The target is a 2Fe-2S ferredoxin-type domain-containing protein from Bacillales.

Target sequence: MKRQKGWVVTFRPDGRTTEVMHGTPLLEAARKAGVALTTRCGGKAGCLMCKVKVEDQFAAGLQPPGDTERRKLGSLLVEGVRLACQAAVWSNVTVHIPEDPLKAAVRRRLEAARRGDEDELW

Starting nanobody, numbered sequentially along the chain: EVQLLESGGGEVQPGGSLRLSCAASGFTYSPPQMSWYRQAPGKQREWVSTIDYNGDEAYAESVKGRFTISRDNAKNTLYLQMSSLRAEDTAVYYCAAVTYGPDPRPRRGANPTIYWGQGTLVTVKP

All structures and binding outcomes described here are computational predictions, and none has been measured.

## Mutant 1

Gly109His and Thr113Leu, both in CDR3, leave predicted affinity essentially unchanged. Position 109 gives up a backbone hydrogen bond to target Asp56, and the histidine only grazes target Val78. Leu113, like the threonine, stays at the fringe of target Pro64. The starting nanobody remains the current lead.

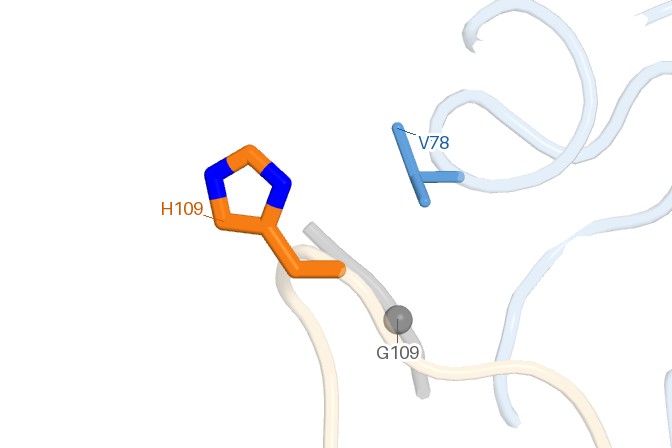
Gly109His near target Val78, with the old residue in gray, the new one in orange and the target in blue. In every panel, a dashed line is a polar contact in that particular model; the text goes by what most predictions agree on, which may be fewer bonds.

## Mutant 2

Ala58His in CDR2 with Pro112Ser in CDR3 underperforms badly in silico. In the current lead, Ala58 rests against target Trp7, and Pro112 against target Ala59 and Pro65. Disturbing these nonpolar contacts may be costly, but the mutant cannot be placed reliably on the target, so neither substitution can be singled out.

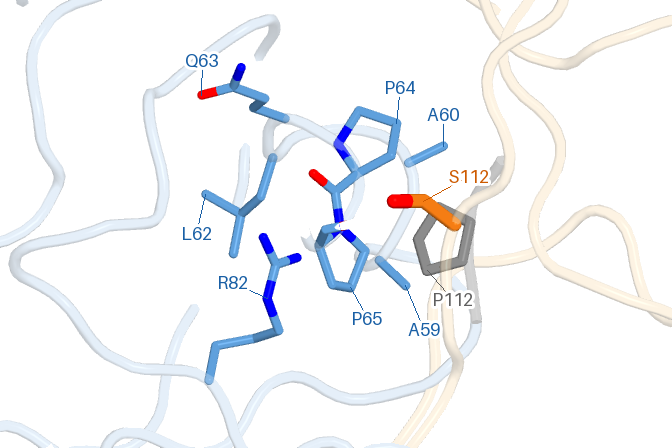
Pro112Ser, overlaid on the current lead's pose, near target Ala59, Ala60, Pro64 and Pro65.

## Mutant 3

The CDR2 substitutions Asp52Asn, Asp56Ile and Tyr59Val are predicted to impair binding severely. Binder Asp56 hydrogen-bonds to target Asn92, which an isoleucine side chain cannot do, while binder Asp52 and Tyr59 make only light contact. With no dependable model of the mutant complex, the cause stays uncertain.

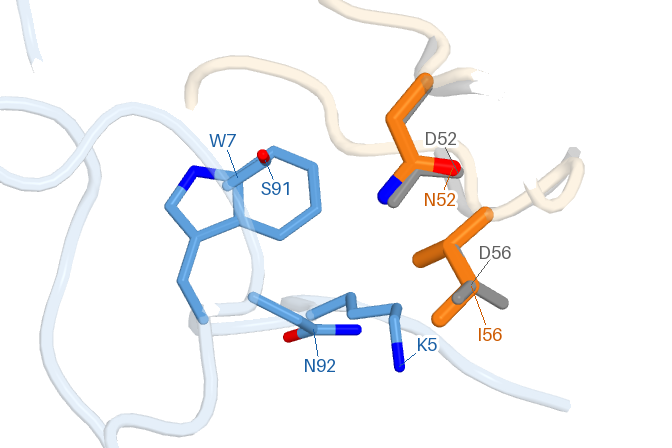
Asp56Ile and Asp52Asn, overlaid on the current lead's pose, beside target Lys5, Trp7, Ser91 and Asn92.

## Mutant 4

With Tyr53Thr in CDR2 and Gly109Ser in CDR3, predicted affinity holds level. Thr53 loses the tyrosine's faint contact with target Gln57 and Phe58. Ser109 merely brushes target Asp56 and Ala59, and the hydrogen bonds from binder positions 100 and 109 to target Asp56 disappear, apparently at little cost. The current lead stays.

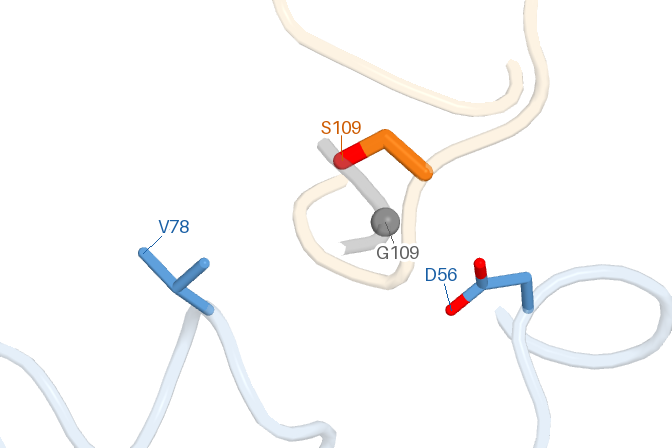
Gly109Ser with target Asp56 and Val78.

## Mutant 5

Gly109Val with Pro112Val in CDR3 outperforms the starting nanobody in silico and becomes the current lead. Val109 keeps the backbone hydrogen bond to target Asp56 and nestles among target Val54, Ala59, Gly80 and Arg82, where glycine has no side chain to offer. Val112 retains contact with target Ala59, trades Pro65 for Pro64, and forms a backbone hydrogen bond to target Arg70.

Neighboring residues also engage: binder Arg108 leans on target Asp56, while binder Ala110 meets target Leu77 and bonds to Arg70 through its backbone. The loop seems to fit this largely nonpolar patch better as a whole, though the separate contributions of the valines are unknown.

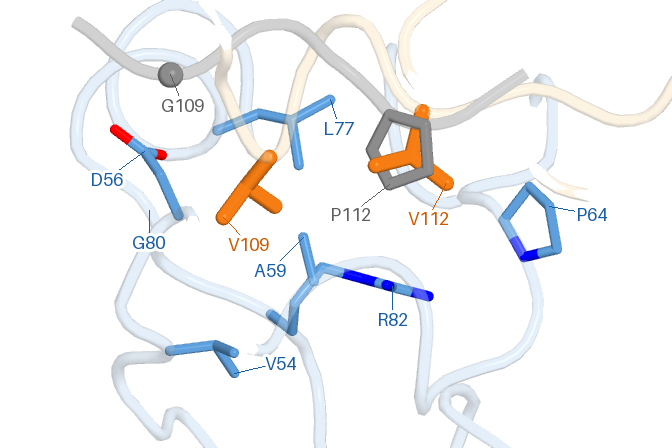
Gly109Val and Pro112Val among target Val54, Asp56, Ala59, Pro64, Leu77, Gly80 and Arg82.

## Mutant 6

When Gln33Val in CDR1 joins Arg108Gly and Thr113Arg in CDR3, predicted affinity rises, and all three enter the current lead. Gln33 hydrogen-bonds to the target backbone at Ala60 and Trp90, whereas Val33 makes nonpolar contact with Ala60. Gly108 gives up the arginine's packing against target Asp56, and position 113 remains marginal beside target Pro64.

Elsewhere, binder Val112 gains contact with target Ala60, and Val109 loses its backbone bond to target Asp56. Closer hydrophobic packing around Ala60 may outweigh the lost hydrogen bonds, but the gain belongs to the combination.

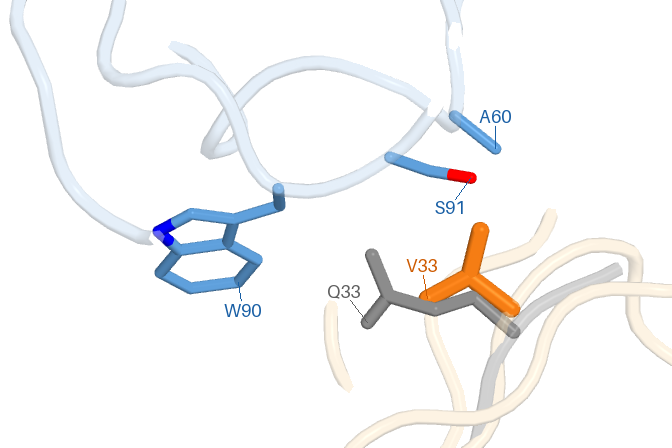
Gln33Val beside target Ala60, Trp90 and Ser91.

## Mutant 7

Ala58Asn in CDR2 with Ile114Glu in CDR3 matches the current lead in silico and is not adopted. Asn58 still lies against target Trp7 and also reaches Gly6. Glu114 preserves the isoleucine's contact with target Trp90 and adds Pro64, perhaps through its methylene groups. Binder Tyr37 gains a hydrogen bond to target His22, while Val109 loses target Ala59.

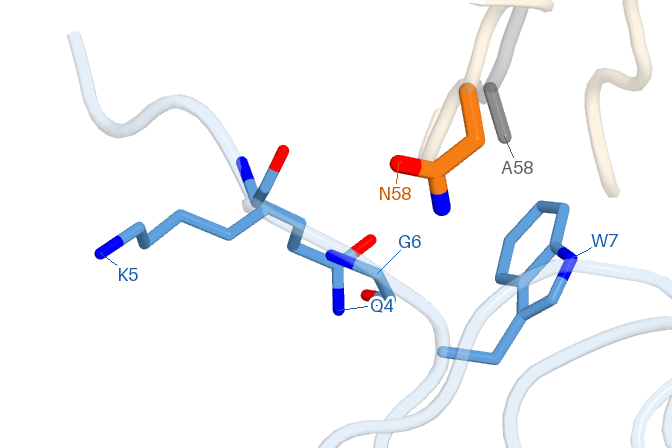
Ala58Asn with target Gln4, Lys5, Gly6 and Trp7.

## Mutant 8

With Glu57Ala and Ala58Asp in CDR2, predicted affinity falls sharply. The nanobody adopts a different pose, in which position 58 leaves target Trp7 for a salt bridge with target Lys103. Position 57, formerly skimming target Lys2 and Trp7, now skims Lys103. A carboxylate is costly to bury against an aromatic ring, which could explain why aspartate disrupts a site that accepts the similarly sized, neutral asparagine.

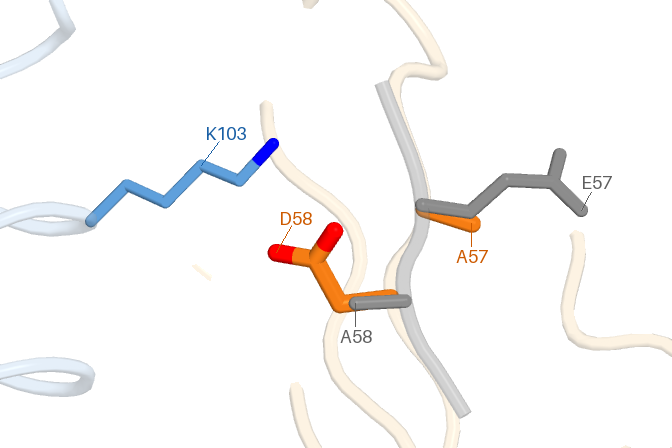
Glu57Ala and Ala58Asp near target Lys103, with the current lead overlaid on the mutant's pose.

## Mutant 9

Combining Ala58Asp with Gly108Arg and Val109Gly is predicted to weaken binding greatly. The reversions restore a long side chain near target Asp56 and remove the valine that sits by target Val54 and Gly80. No trustworthy pose emerges to show the new contacts. Ala58Asp, shared with mutant 8, is a suspect because it again puts a charge where alanine meets target Trp7.

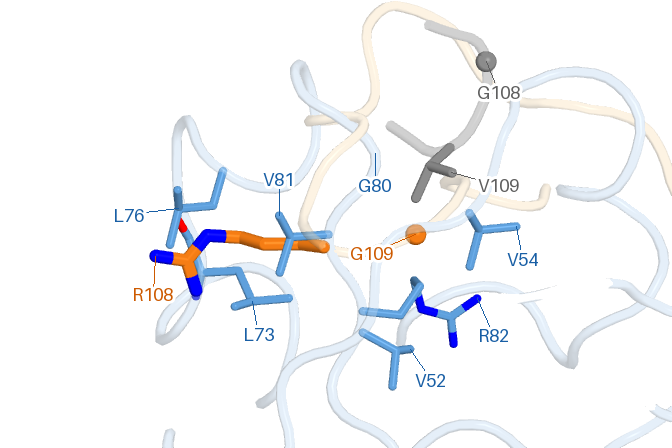
Val109Gly and Gly108Arg, overlaid on the current lead's pose, near target Val54, Gly80, Val81 and Arg82.

## Mutant 10

Glu57Ala with Val109Gly makes no appreciable difference to predicted binding, so the current lead stands. Ala57 stays peripheral to target Trp7. Gly109 loses the valine's packing but forms a main-chain hydrogen bond with the backbone of target Leu77. Binder Pro106 settles against target Asp56, while Val33 loses target Ala60.

Val109 thus appears dispensable when the loop can find other contacts. Tolerance of these two substitutions also strengthens the case against Ala58Asp in mutants 8 and 9.

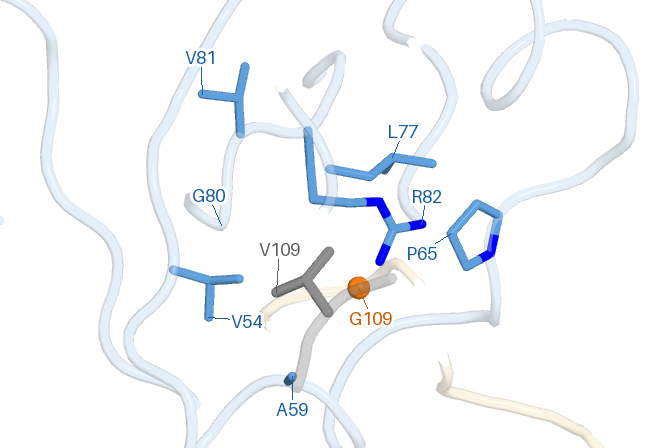
Val109Gly among target Val54, Ala59, Leu77, Gly80 and Arg82.

## Mutant 11

The CDR3 combination Val98Thr, Val109Ile and Val112Ala underperforms the current lead in silico. Thr98 keeps target Ala60 and Pro64 but loses Trp90. Ala112 makes a backbone hydrogen bond to target Arg70 but no longer covers Ala59, Ala60 and Pro64. Ile109 adds target Leu77 to the valine's contacts, and binder Tyr100 gains target Gln57 and Ala60. These additions apparently fail to repay the nonpolar contact lost at 98 and 112.

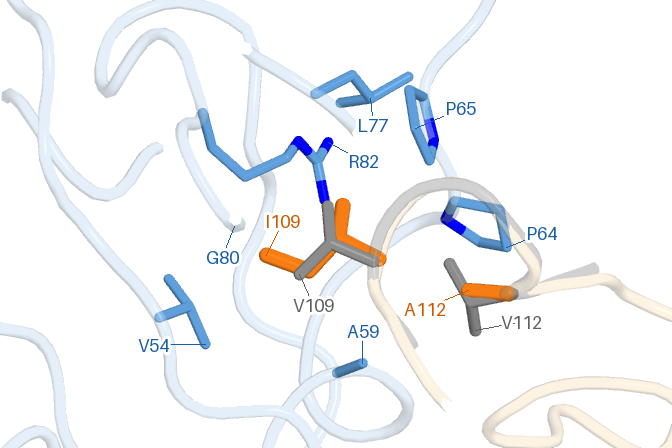
Val109Ile and Val112Ala with target Val54, Ala59, Pro64, Leu77 and Arg82.

## Mutant 12

Tyr29Phe, Asp56Asn and Arg107Pro, one in each CDR, are neutral in silico and are not kept. Position 29 has no consistent target contact in either form, and 107 remains peripheral. Binder Asn56 only brushes target Lys2, Gln4, Trp7 and Asn92, so the aspartate's hydrogen bond to Asn92 seems expendable. Its loss alone probably does not explain mutant 3.

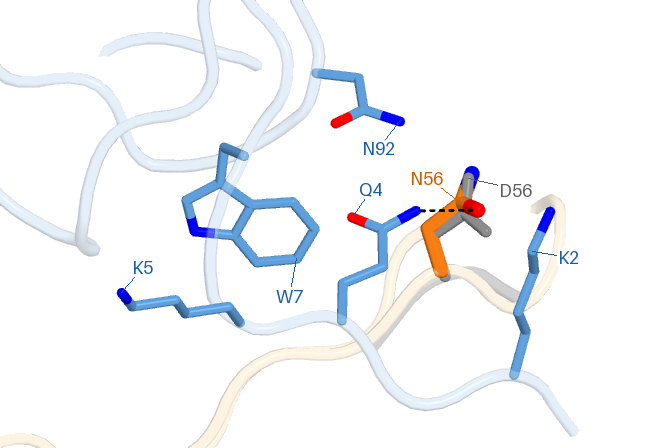
Binder Asp56Asn near target Lys2, Gln4, Lys5, Trp7 and Asn92.

## Mutant 13

Pairing Glu57Ala with Ala58Asn leaves predicted affinity steady and the current lead in place. Ala57 again grazes target Trp7, while Asn58 lies against Gly6 and Trp7 and hydrogen-bonds to the Gly6 backbone. Binder Asp52 loses a hydrogen bond to target Ser91, and Val109 loses target Ala59. This mutant differs from mutant 8 only by asparagine in place of aspartate, pointing to charge as the problem at 58.

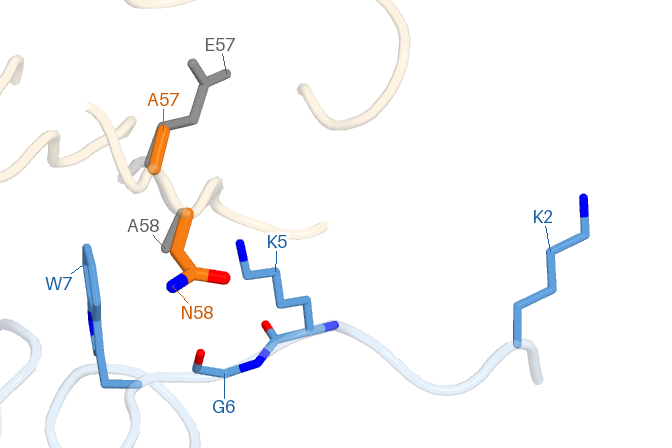
Ala58Asn and Glu57Ala beside target Lys2, Lys5, Gly6 and Trp7.

## Mutant 14

Pro106Tyr with Arg107Lys in CDR3 performs on a par with the current lead in silico and is set aside. Neither residue at 106 engages the target consistently, and Lys107, like the arginine, only skirts target Asp56. Binder Val109 loses target Ala59 without evident penalty.

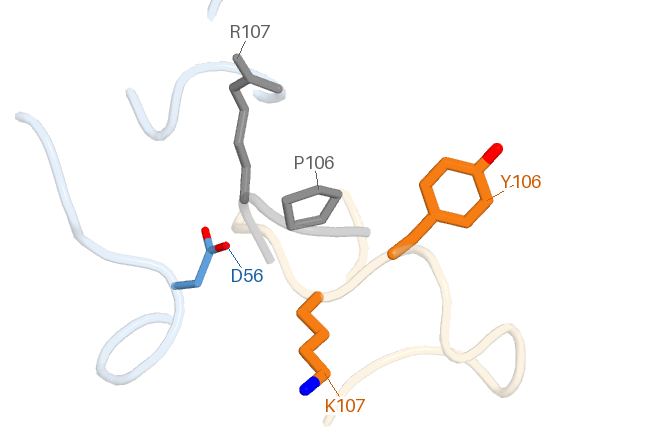
Arg107Lys and Pro106Tyr near target Asp56.

## Mutant 15

Glu57Asp, Val109Trp and Arg113Asn are together predicted to impair binding. Positions 57 and 113 stay at the margins of the interface. Trp109 rests on target Asp56 instead of occupying the valine's place among Val54, Ala59, Gly80 and Arg82, and binder Val112 loses target Ala60. The indole is plausibly too large for that space and shifts the loop.

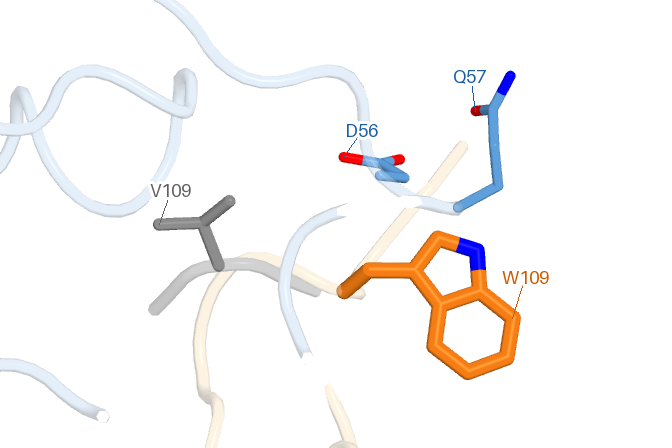
Val109Trp with target Asp56 and Gln57.

## Mutant 16

After Gly108Arg and Ile114Asn in CDR3, predicted affinity is much the same, and neither is retained. Arg108 restores packing against target Asp56, and the Val109 backbone bond to that residue returns. Asn114 keeps target Trp90 and adds Pro64. Binder Arg113, however, now approaches target Arg70, and repulsion may offset the gains.

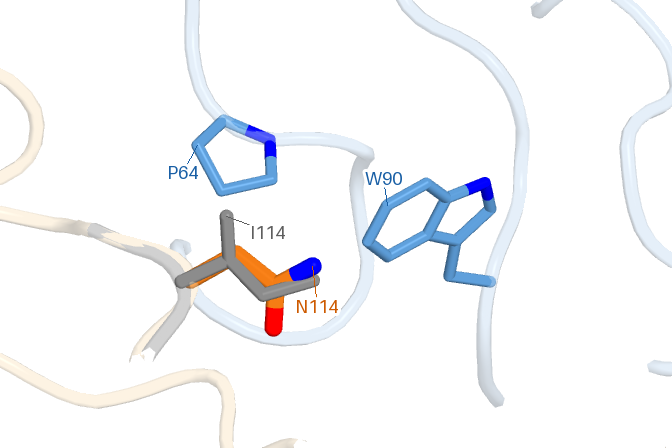
Ile114Asn beside target Pro64 and Trp90.

## Mutant 17

With Asp52Thr in CDR2 and Arg107Asp in CDR3, predicted affinity falls steeply. In the current lead, Asp52 hydrogen-bonds to target Ser91, and Arg107 lies loosely by target Asp56 and Val78. A branched threonine may fit poorly, or Asp107 may repel target Asp56. The mutant yields no reliable pose to distinguish these ideas, and mutant 13 loses the Ser91 bond without net cost.

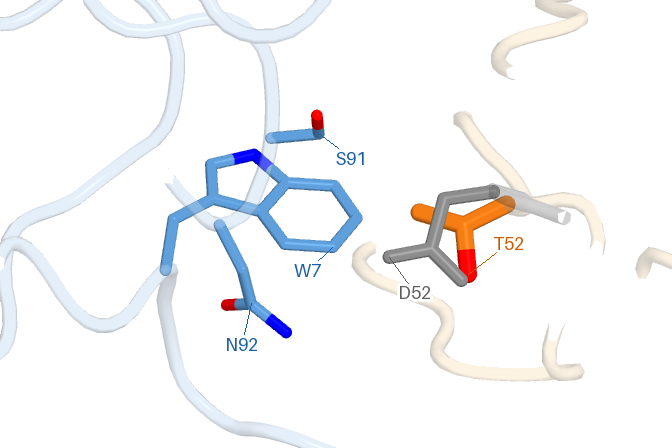
Asp52Thr, overlaid on the current lead's pose, near target Trp7, Ser91 and Asn92.

## The final design

Mutant 6 is the best design overall, carrying Gln33Val, Arg108Gly, Gly109Val, Pro112Val and Thr113Arg. It far outperforms the starting nanobody in silico, and its interface is modelled with moderate confidence.

Final sequence: EVQLLESGGGEVQPGGSLRLSCAASGFTYSPPVMSWYRQAPGKQREWVSTIDYNGDEAYAESVKGRFTISRDNAKNTLYLQMSSLRAEDTAVYYCAAVTYGPDPRPRGVANVRIYWGQGTLVTVKP

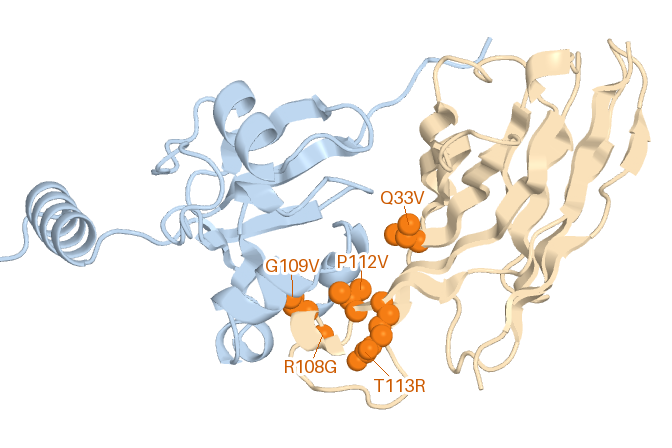
The final complex, with the target in pale blue, the nanobody in pale orange and the substituted side chains as orange spheres.

The predictions favor compact hydrophobic side chains over the target patch formed by Ala59, Ala60, Pro64 and Trp90. Valines at binder positions 33, 98 and 112 supply them, supported by Pro32 and Tyr100, while Ala110 reaches target Arg70, Leu77 and Val78. Valine at 109 suits the space beside target Val54, although glycine can be accommodated. Position 114 meets target Trp90 as isoleucine, glutamate or asparagine.

Around target Trp7 and His22, binder Trp47, Thr50 and Ala58 provide the packing, and the predictions favor a small, uncharged residue at 58, either alanine or asparagine. Several individual hydrogen bonds appear replaceable.

The clearest thing to avoid is aspartate at 58. Tryptophan at 109, threonine at 98, alanine or serine at 112, histidine at 58, aspartate at 107 and replacement of Asp52 also warrant caution, though each underperforms in silico alongside other substitutions and is never tested alone.